# Changing a minibinder against a DUF1273 protein

The surface this binder covers is a patchwork of helices and loops, bearing aromatic rings, glycines and several positively charged side chains. It belongs to a DUF1273 domain-containing protein from Oscillospiraceae.

Target sequence: MQEKGCTFFGHRDSPPSIRPQLKALLMELVERQGVTTFYVGNHGAFDAMAAGVLRELKLLYPEISYTVVLAYMPRRPEDGGPHTMLPEGVEKVPKRYAICWRNRWMLGHADYVVTYVAHSWGGAARFANEARKQGKTVYNLWREE

Starting binder, a helical chain of 75 residues: GEPIEMLSFEADMFLDQLDHDLSVLEPGSPEYLRKRQAKRDITALMREVKRKFYNGTMTDAEFQAARKLYKRLAQ

Computed backbone of the complex, before any changes:
């Protein structure tokens, strides 16, 4: 059976007000679309929000898994926290490209991409566009109006 | 627009790198202070570049100057 994965790209200053909509969407992905595996980054407000929601969802749906995907080696083991990983090969990539390597790894392991993209600037917009070009199913939480 | 959006992408990625560096460096150390200042300066630079781009007042010369400044700050 093919596992369905989901990853996240959102602006670094994503507003906390979107959290209820994010939670509702992820619950729908688990219940309706059979998503079992989530990959989330560790930089910016959207990543932090998504990780918090996933922790709550793990309590509701013990069968799902989520992994915080790091771009850099943590200073201490506990600073990485539970459920962390480094993508294969990231340690050989120049430091300035490590976030891109991590994001491409996450995208490559996802069928669904949840985004908060309100403008064309920054990394989130670029990776949301890349996800669409790759044929991934993209759900953007920003709504005009 | 693509060159200016590419600069915004590069800066966003580097700001994530700086956030990591600041999380592992000793607060108050010379390198910590230097990186904290770089984060502040790059954030301010990119805010101004974005503002000028969307209000239509960014000239090519201003963009090239901003790009050069970014590269110096991101060393």
């Amino acid at each position: 059976m093919q596992e369905k994965g989901c990853t996240f790209f959102g602006h670094r200053d994503s507003p906390p007000s979107i959290r209820p909509q994010l939670k509702a969407l992820l619950m729908e992905l688990v219940e309706r679309q059979g998503v079992t595996t989530f990959y989330v980054g560790n930089h910016g407000a959207f990543d932090a929000m998504a990780a918090g929601v996933l922790r709550e969802l793990k309590l509701l749906y013990p069968e799902i898994s989520y992994t915080v995907v790091l771009a850099y080696m943590p200073r201490r083991p506990e600073d990485g926290g539970p459920h962390t990983m480094l993508p294969e090969g990231v340690e050989k990539v120049p430091k300035r490209y490590a976030i891109c390597w991590r994001n491409r790894w996450m995208l490559g392991h996802a069928d669904y991409v949840v985004t908060y993209v309100a403008h064309s600037w920054g990394g989130a917009a670029r990776f949301a566009n890349e996800a669409r070009k790759q044929g991934k199913t993209v759900y953007n939480l920003w709504r005009e109006e | 627009g693509e060159p200016i959006e590419m600069l915004s992408f590069e800066a966003d990625m580097f700001l994530d790198q700086l956030d990591h560096d600041l999380s592992v460096l000793e607060p108050g150390s010379p390198e910590y202070l230097r990186k904290r200042q770089a984060k502040r300066d790059i954030t301010a630079l990119m805010r101004e570049v974005k503002r000028k781009f969307y209000n239509g007042t960014m000239t090519d010369a201003e963009f090239q100057a901003a790009r050069k400044l970014y590269k110096r700050l991101a060393q």

The binder's first helix runs across most of the site, while its second sits by target H119, S120 and W121. Every structure and binding effect here comes from computation, not experiment. Each round is compared with the working design, the best so far.

## Round 1: K50A

Problem: Is K50A expected to enhance or reduce affinity?

Solution: It is expected to reduce it. In the second helix, lysine hydrogen-bonds to target H119 and rests against W121. Alanine keeps only the W121 contact, and binder I4, M46 and V49 lose theirs, suggesting a looser fit around that ring.

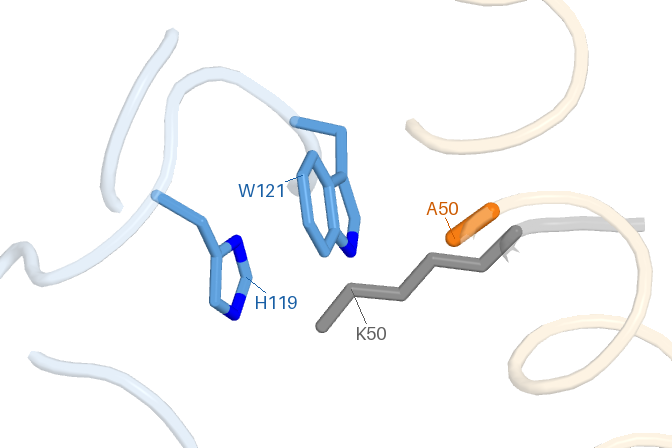
K50A beside target H119 and W121, with the old side chain gray, the new one orange and target residues blue. Dashes in these pictures mark polar contacts in a single prediction; only those that persist from model to model count as bonds in the text.

## Round 2: S8L

Problem: Would S8L make binding worse or better?

Solution: Worse, by prediction. This first-helix serine touches target W121 and hydrogen-bonds to the G122 backbone. Leucine cannot make that bond, but the variant has no reliably modelled position, so the cause is uncertain.

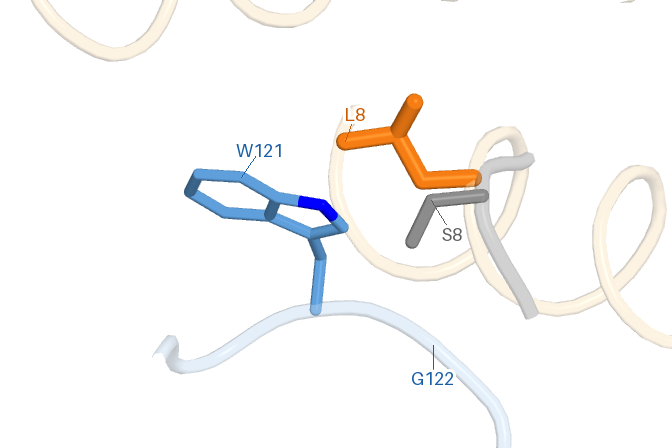
S8L beside target W121 and G122.

## Round 3: S8L, K50A and F53L

Problem: Are S8L, K50A and F53L together favourable for binding?

Solution: Yes, they are predicted to be, and all three enter the working design. Binder L8 and A50 lie against target W121, while second-helix L53 only grazes the ring that phenylalanine leaned on. Hydrogen bonds to target H119, S120 and G122 disappear, so the contacts alone do not explain the gain.

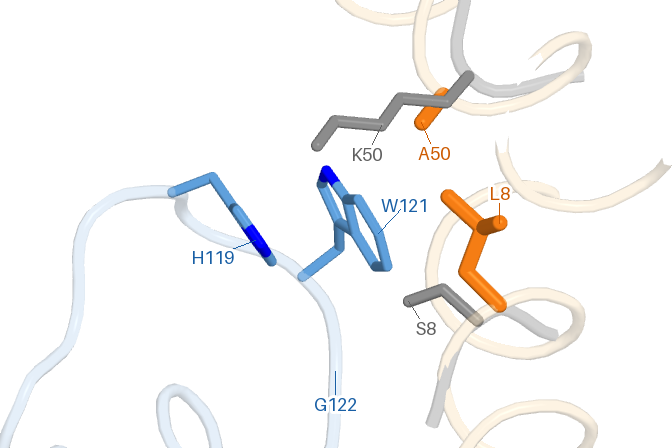
K50A and S8L beside target H119, W121 and G122.

## Round 4: L53F

Problem: Is L53F a gain, a loss or neutral for binding?

Solution: A large computed loss. Leucine brushes target W121, whereas the restored phenylalanine finds no stable contact. This isolates F53L as necessary to the previous gain, perhaps because binder L8 and F53 crowd each other.

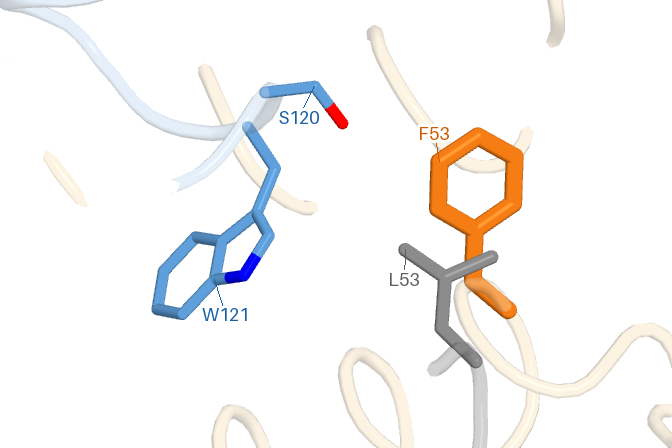
L53F beside target S120 and W121.

## Round 5: D12I, H20S and D21F

Problem: After D12I, H20S and D21F, is binding more or less avid?

Solution: Far less avid, the model suggests. These first-helix changes remove the side chains that form salt bridges with target R12 and K95 and meet Y72. The variant cannot be placed with confidence, and no single change can be blamed.

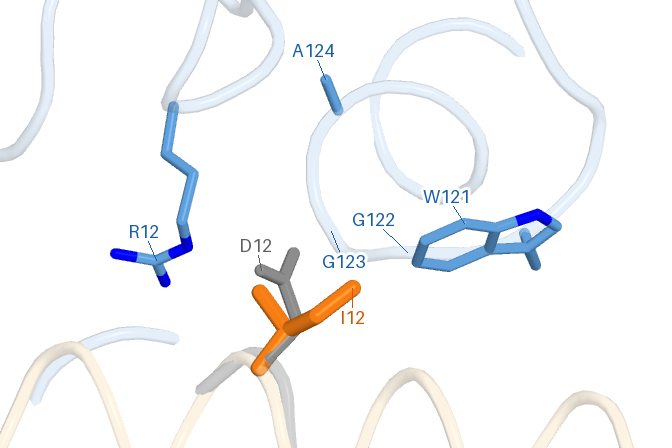
D12I, laid onto the earlier design's pose, near target R12, G122 and G123.

## Round 6: D16S

Problem: Does D16S reduce affinity?

Solution: Yes, predicted affinity falls. Serine keeps this first-helix position against target H43 and I99, but the salt bridge to R12 becomes a hydrogen bond, and binder L15 loses touch with that arginine. The negative charge probably matters.

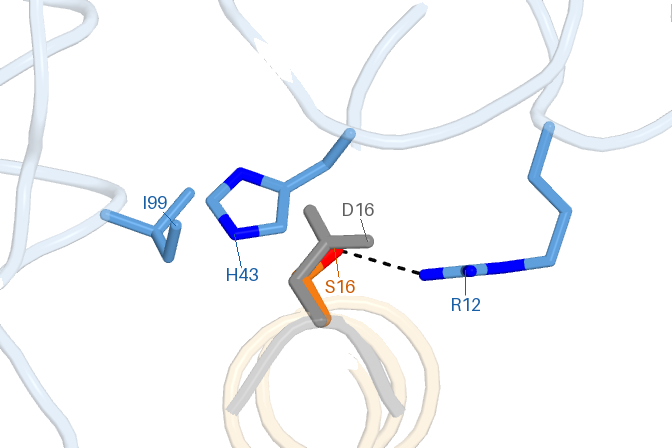
D16S beside target R12, H43 and I99.

## Round 7: L15W

Problem: Should we expect L15W to enhance or reduce affinity?

Solution: Expect a sharp reduction. Both side chains touch target R12, but the contacts around them change. The first helix gains contacts with target R96 and Y97 while losing some with R12, H43 and I99, so the bulky ring may shift its seating.

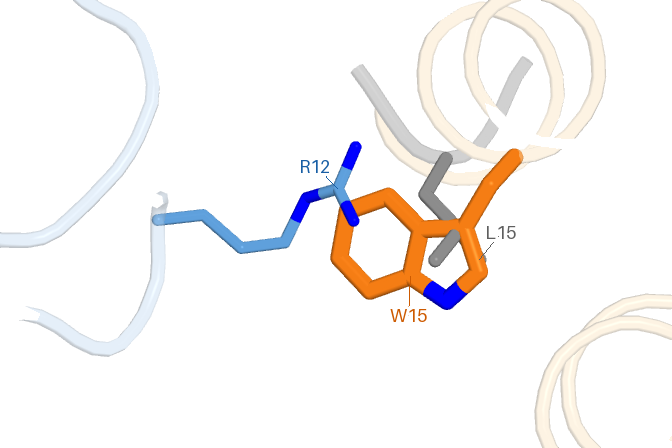
L15W beside target R12.

## Round 8: F9L

Problem: Hypothetically, would F9L make binding worse or better?

Solution: Much worse, as modelled. The first-helix phenylalanine nestles among target C100, G123, R126 and F127, whereas leucine reaches only R126. Hydrophobicity without the broad ring appears insufficient.

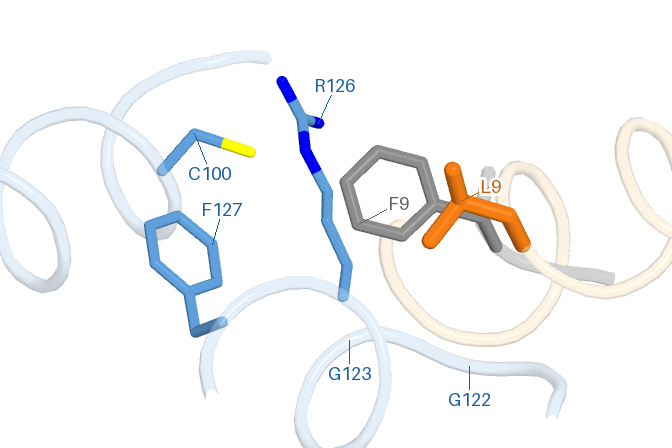
F9L among target C100, G123, R126 and F127.

## Round 9: F9R

Problem: Could you say whether F9R favours binding?

Solution: It is predicted to be highly unfavourable, and no dependable bound arrangement emerges. A positive charge plausibly suits neither target F127 nor the like-charged R126, both of which the phenylalanine touches.

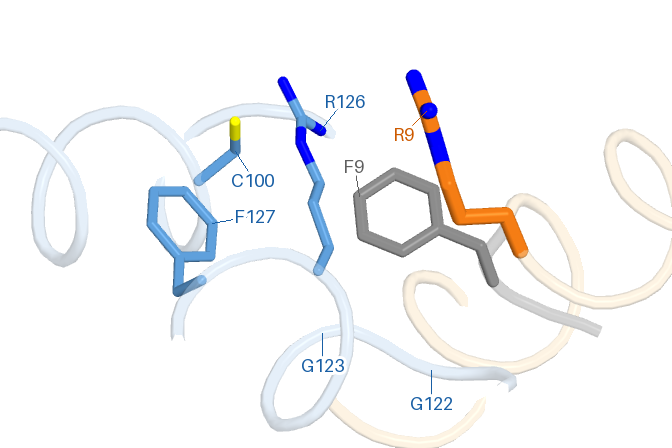
F9R among target C100, G123, R126 and F127.

## Round 10: D12E

Problem: Would you label D12E a gain, a loss or neutral?

Solution: A large predicted loss. Glutamate keeps the hydrogen bond to the target G123 backbone but loses both the salt bridge and the backbone hydrogen bond with target R12. Since the charge is unchanged, the extra length is the likely trouble.

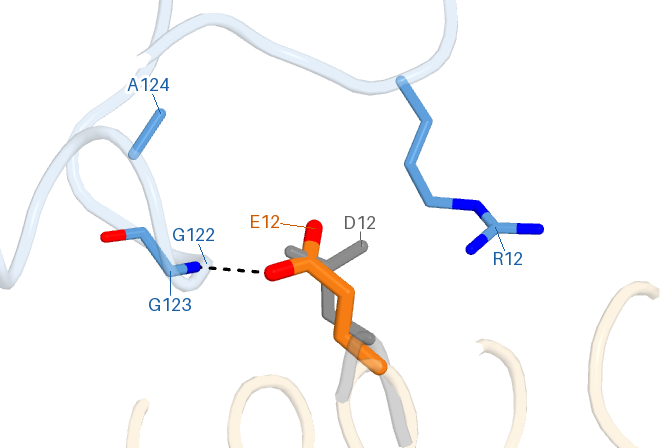
D12E beside target R12, G122, G123 and A124.

## Round 11: E5I, L8K and D16P

Problem: With E5I, L8K and D16P, does the binder hold on more or less avidly?

Solution: Far less avidly, by computation, with no trustworthy placement. Binder E5 has little contact to lose, but L8 rests on target W121 and D16 pairs with target R12. Proline may also disrupt the first helix, though the three effects cannot be separated.

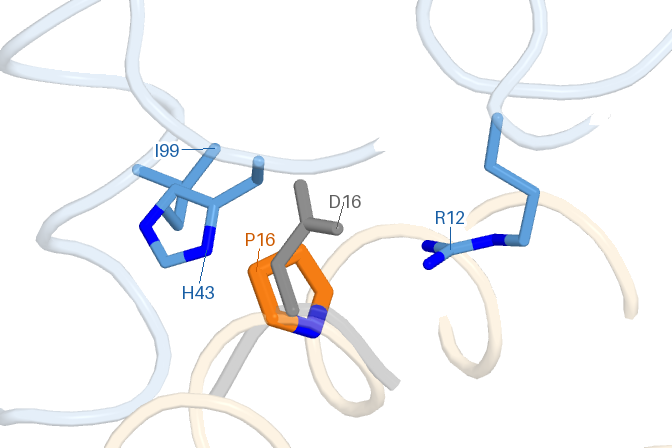
D16P, laid onto the earlier design's pose, near target R12, H43 and I99.

## Round 12: E5K

Problem: Does E5K reduce affinity?

Solution: No, it raises predicted affinity and joins the working design. Glutamate only skims target S120 and W121, while lysine hydrogen-bonds to S120. Binder E2 also gains a salt bridge with target R126, and binder L53 settles against W121, so the benefit may be partly indirect.

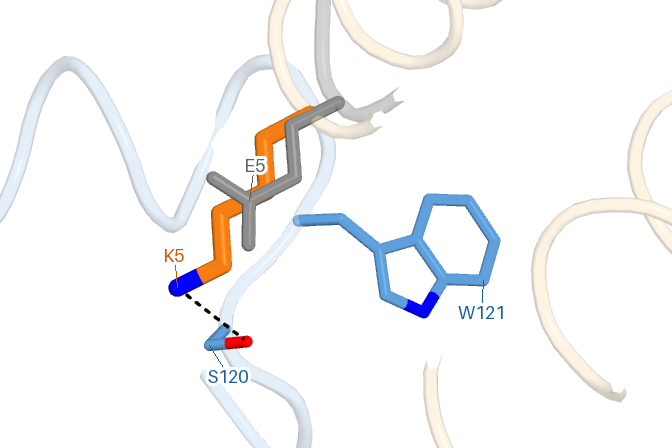
E5K beside target S120 and W121.

## Round 13: L8E, L53A and A74G

Problem: Are L8E, L53A and A74G expected to enhance or reduce affinity?

Solution: They are expected to reduce it greatly, and the binder's position becomes uncertain. Both leucines lie against target W121, whereas third-helix A74 has no lasting contact. Lost hydrophobic cover is a plausible cause, but no change is tested alone.

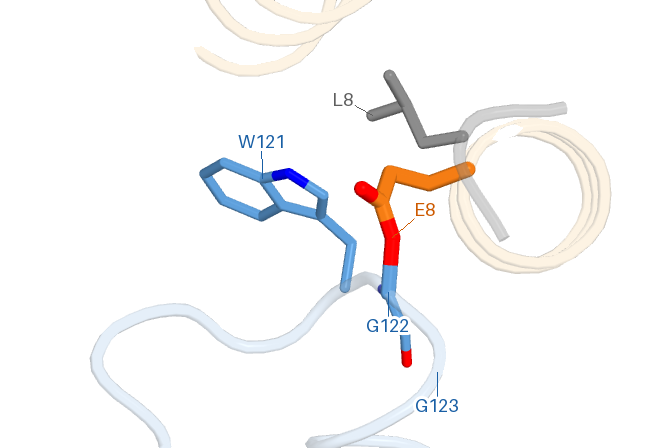
L8E beside target W121, G122 and G123.

## Round 14: L53F

Problem: With binder K5 now present, would L53F make binding worse or better?

Solution: Much worse again, in the model. Leucine's contact with target W121 gives way to a glancing touch on S120. Binder Y54 now meets W121, apparently without compensating.

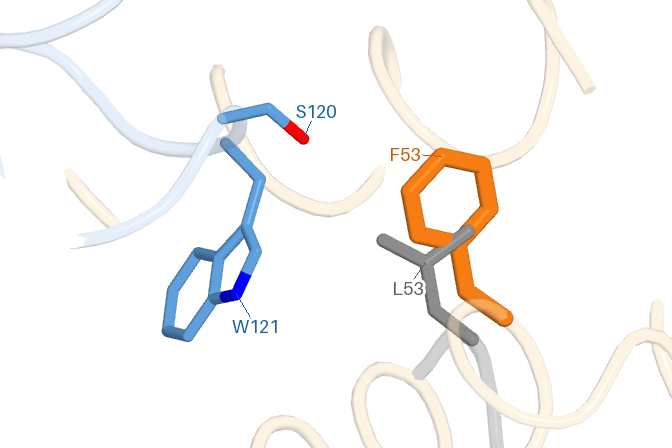
L53F beside target S120 and W121.

## Round 15: Y54E

Problem: Is Y54E a favourable change for binding?

Solution: Yes, by prediction, and the working design takes it up. This second-helix tyrosine has no consistent target contact, whereas glutamate hydrogen-bonds to target W121. The new bond seems to outweigh binder V24 losing contact with target R75.

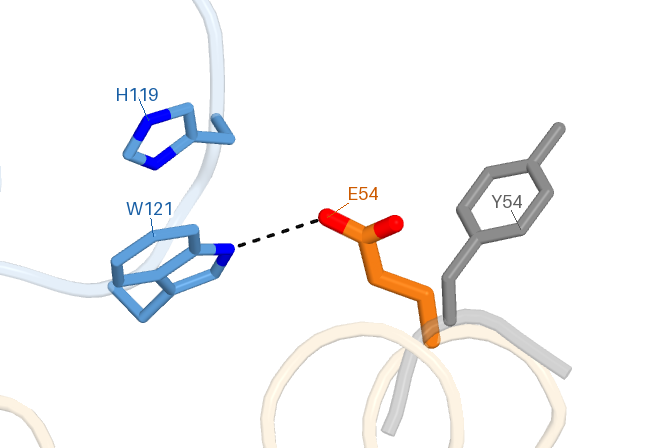
Y54E beside target H119 and W121.

## Round 16: K5Y, D16H and D19Y

Problem: Do K5Y, D16H and D19Y amount to a gain, a loss or neither?

Solution: A computed loss. Binder Y5 engages target S120 and W121, where K5 by now makes only faint contact. However, binder H16 and Y19 trade salt bridges with target R12 for a hydrogen bond and packing. That trade may be responsible, though the changes come together.

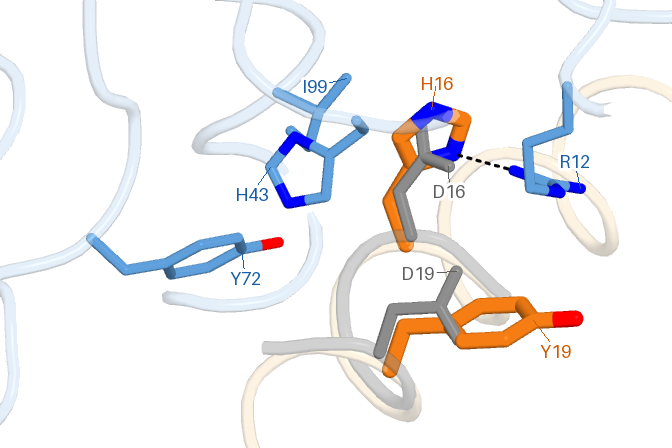
D16H and D19Y beside target R12, H43, Y72 and I99.

## What the target wants

The best design comes from round 15. It carries E5K, S8L, K50A, F53L and Y54E, has a confidently modelled interface, and is predicted to bind far better than the start.

Final sequence: GEPIKMLLFEADMFLDQLDHDLSVLEPGSPEYLRKRQAKRDITALMREVARKLENGTMTDAEFQAARKLYKRLAQ

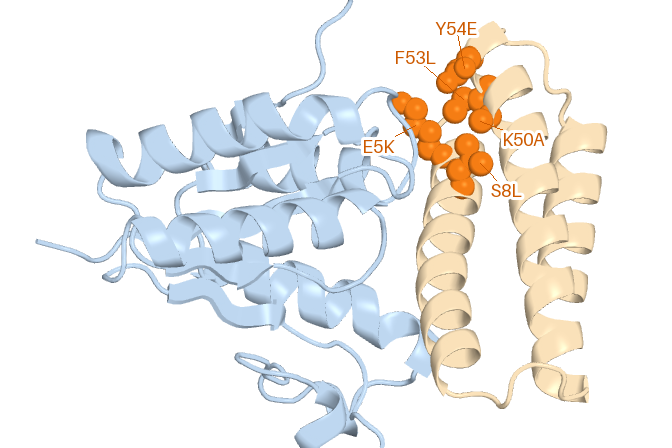
The final complex, with the target pale blue, the binder pale orange and side chains that differ from the start as orange spheres.

Along the binder's first helix, the predictions favour phenylalanine at 9, against target C100 and F127, and aspartates around target R12. The evidence is direct for D12 and D16, while D19 is changed only alongside other residues. At 15, leucine is preferred to tryptophan.

Around target W121, they favour binder L8, A50 and L53 as a set, with glutamate at 54 as a hydrogen-bond partner. Lysine is preferred to glutamate at 5, although its bond to target S120 does not persist.

The predictions argue against a smaller or positively charged side chain at binder position 9, a longer acid at 12, loss of charge at 16, and phenylalanine at 53 when leucine occupies 8.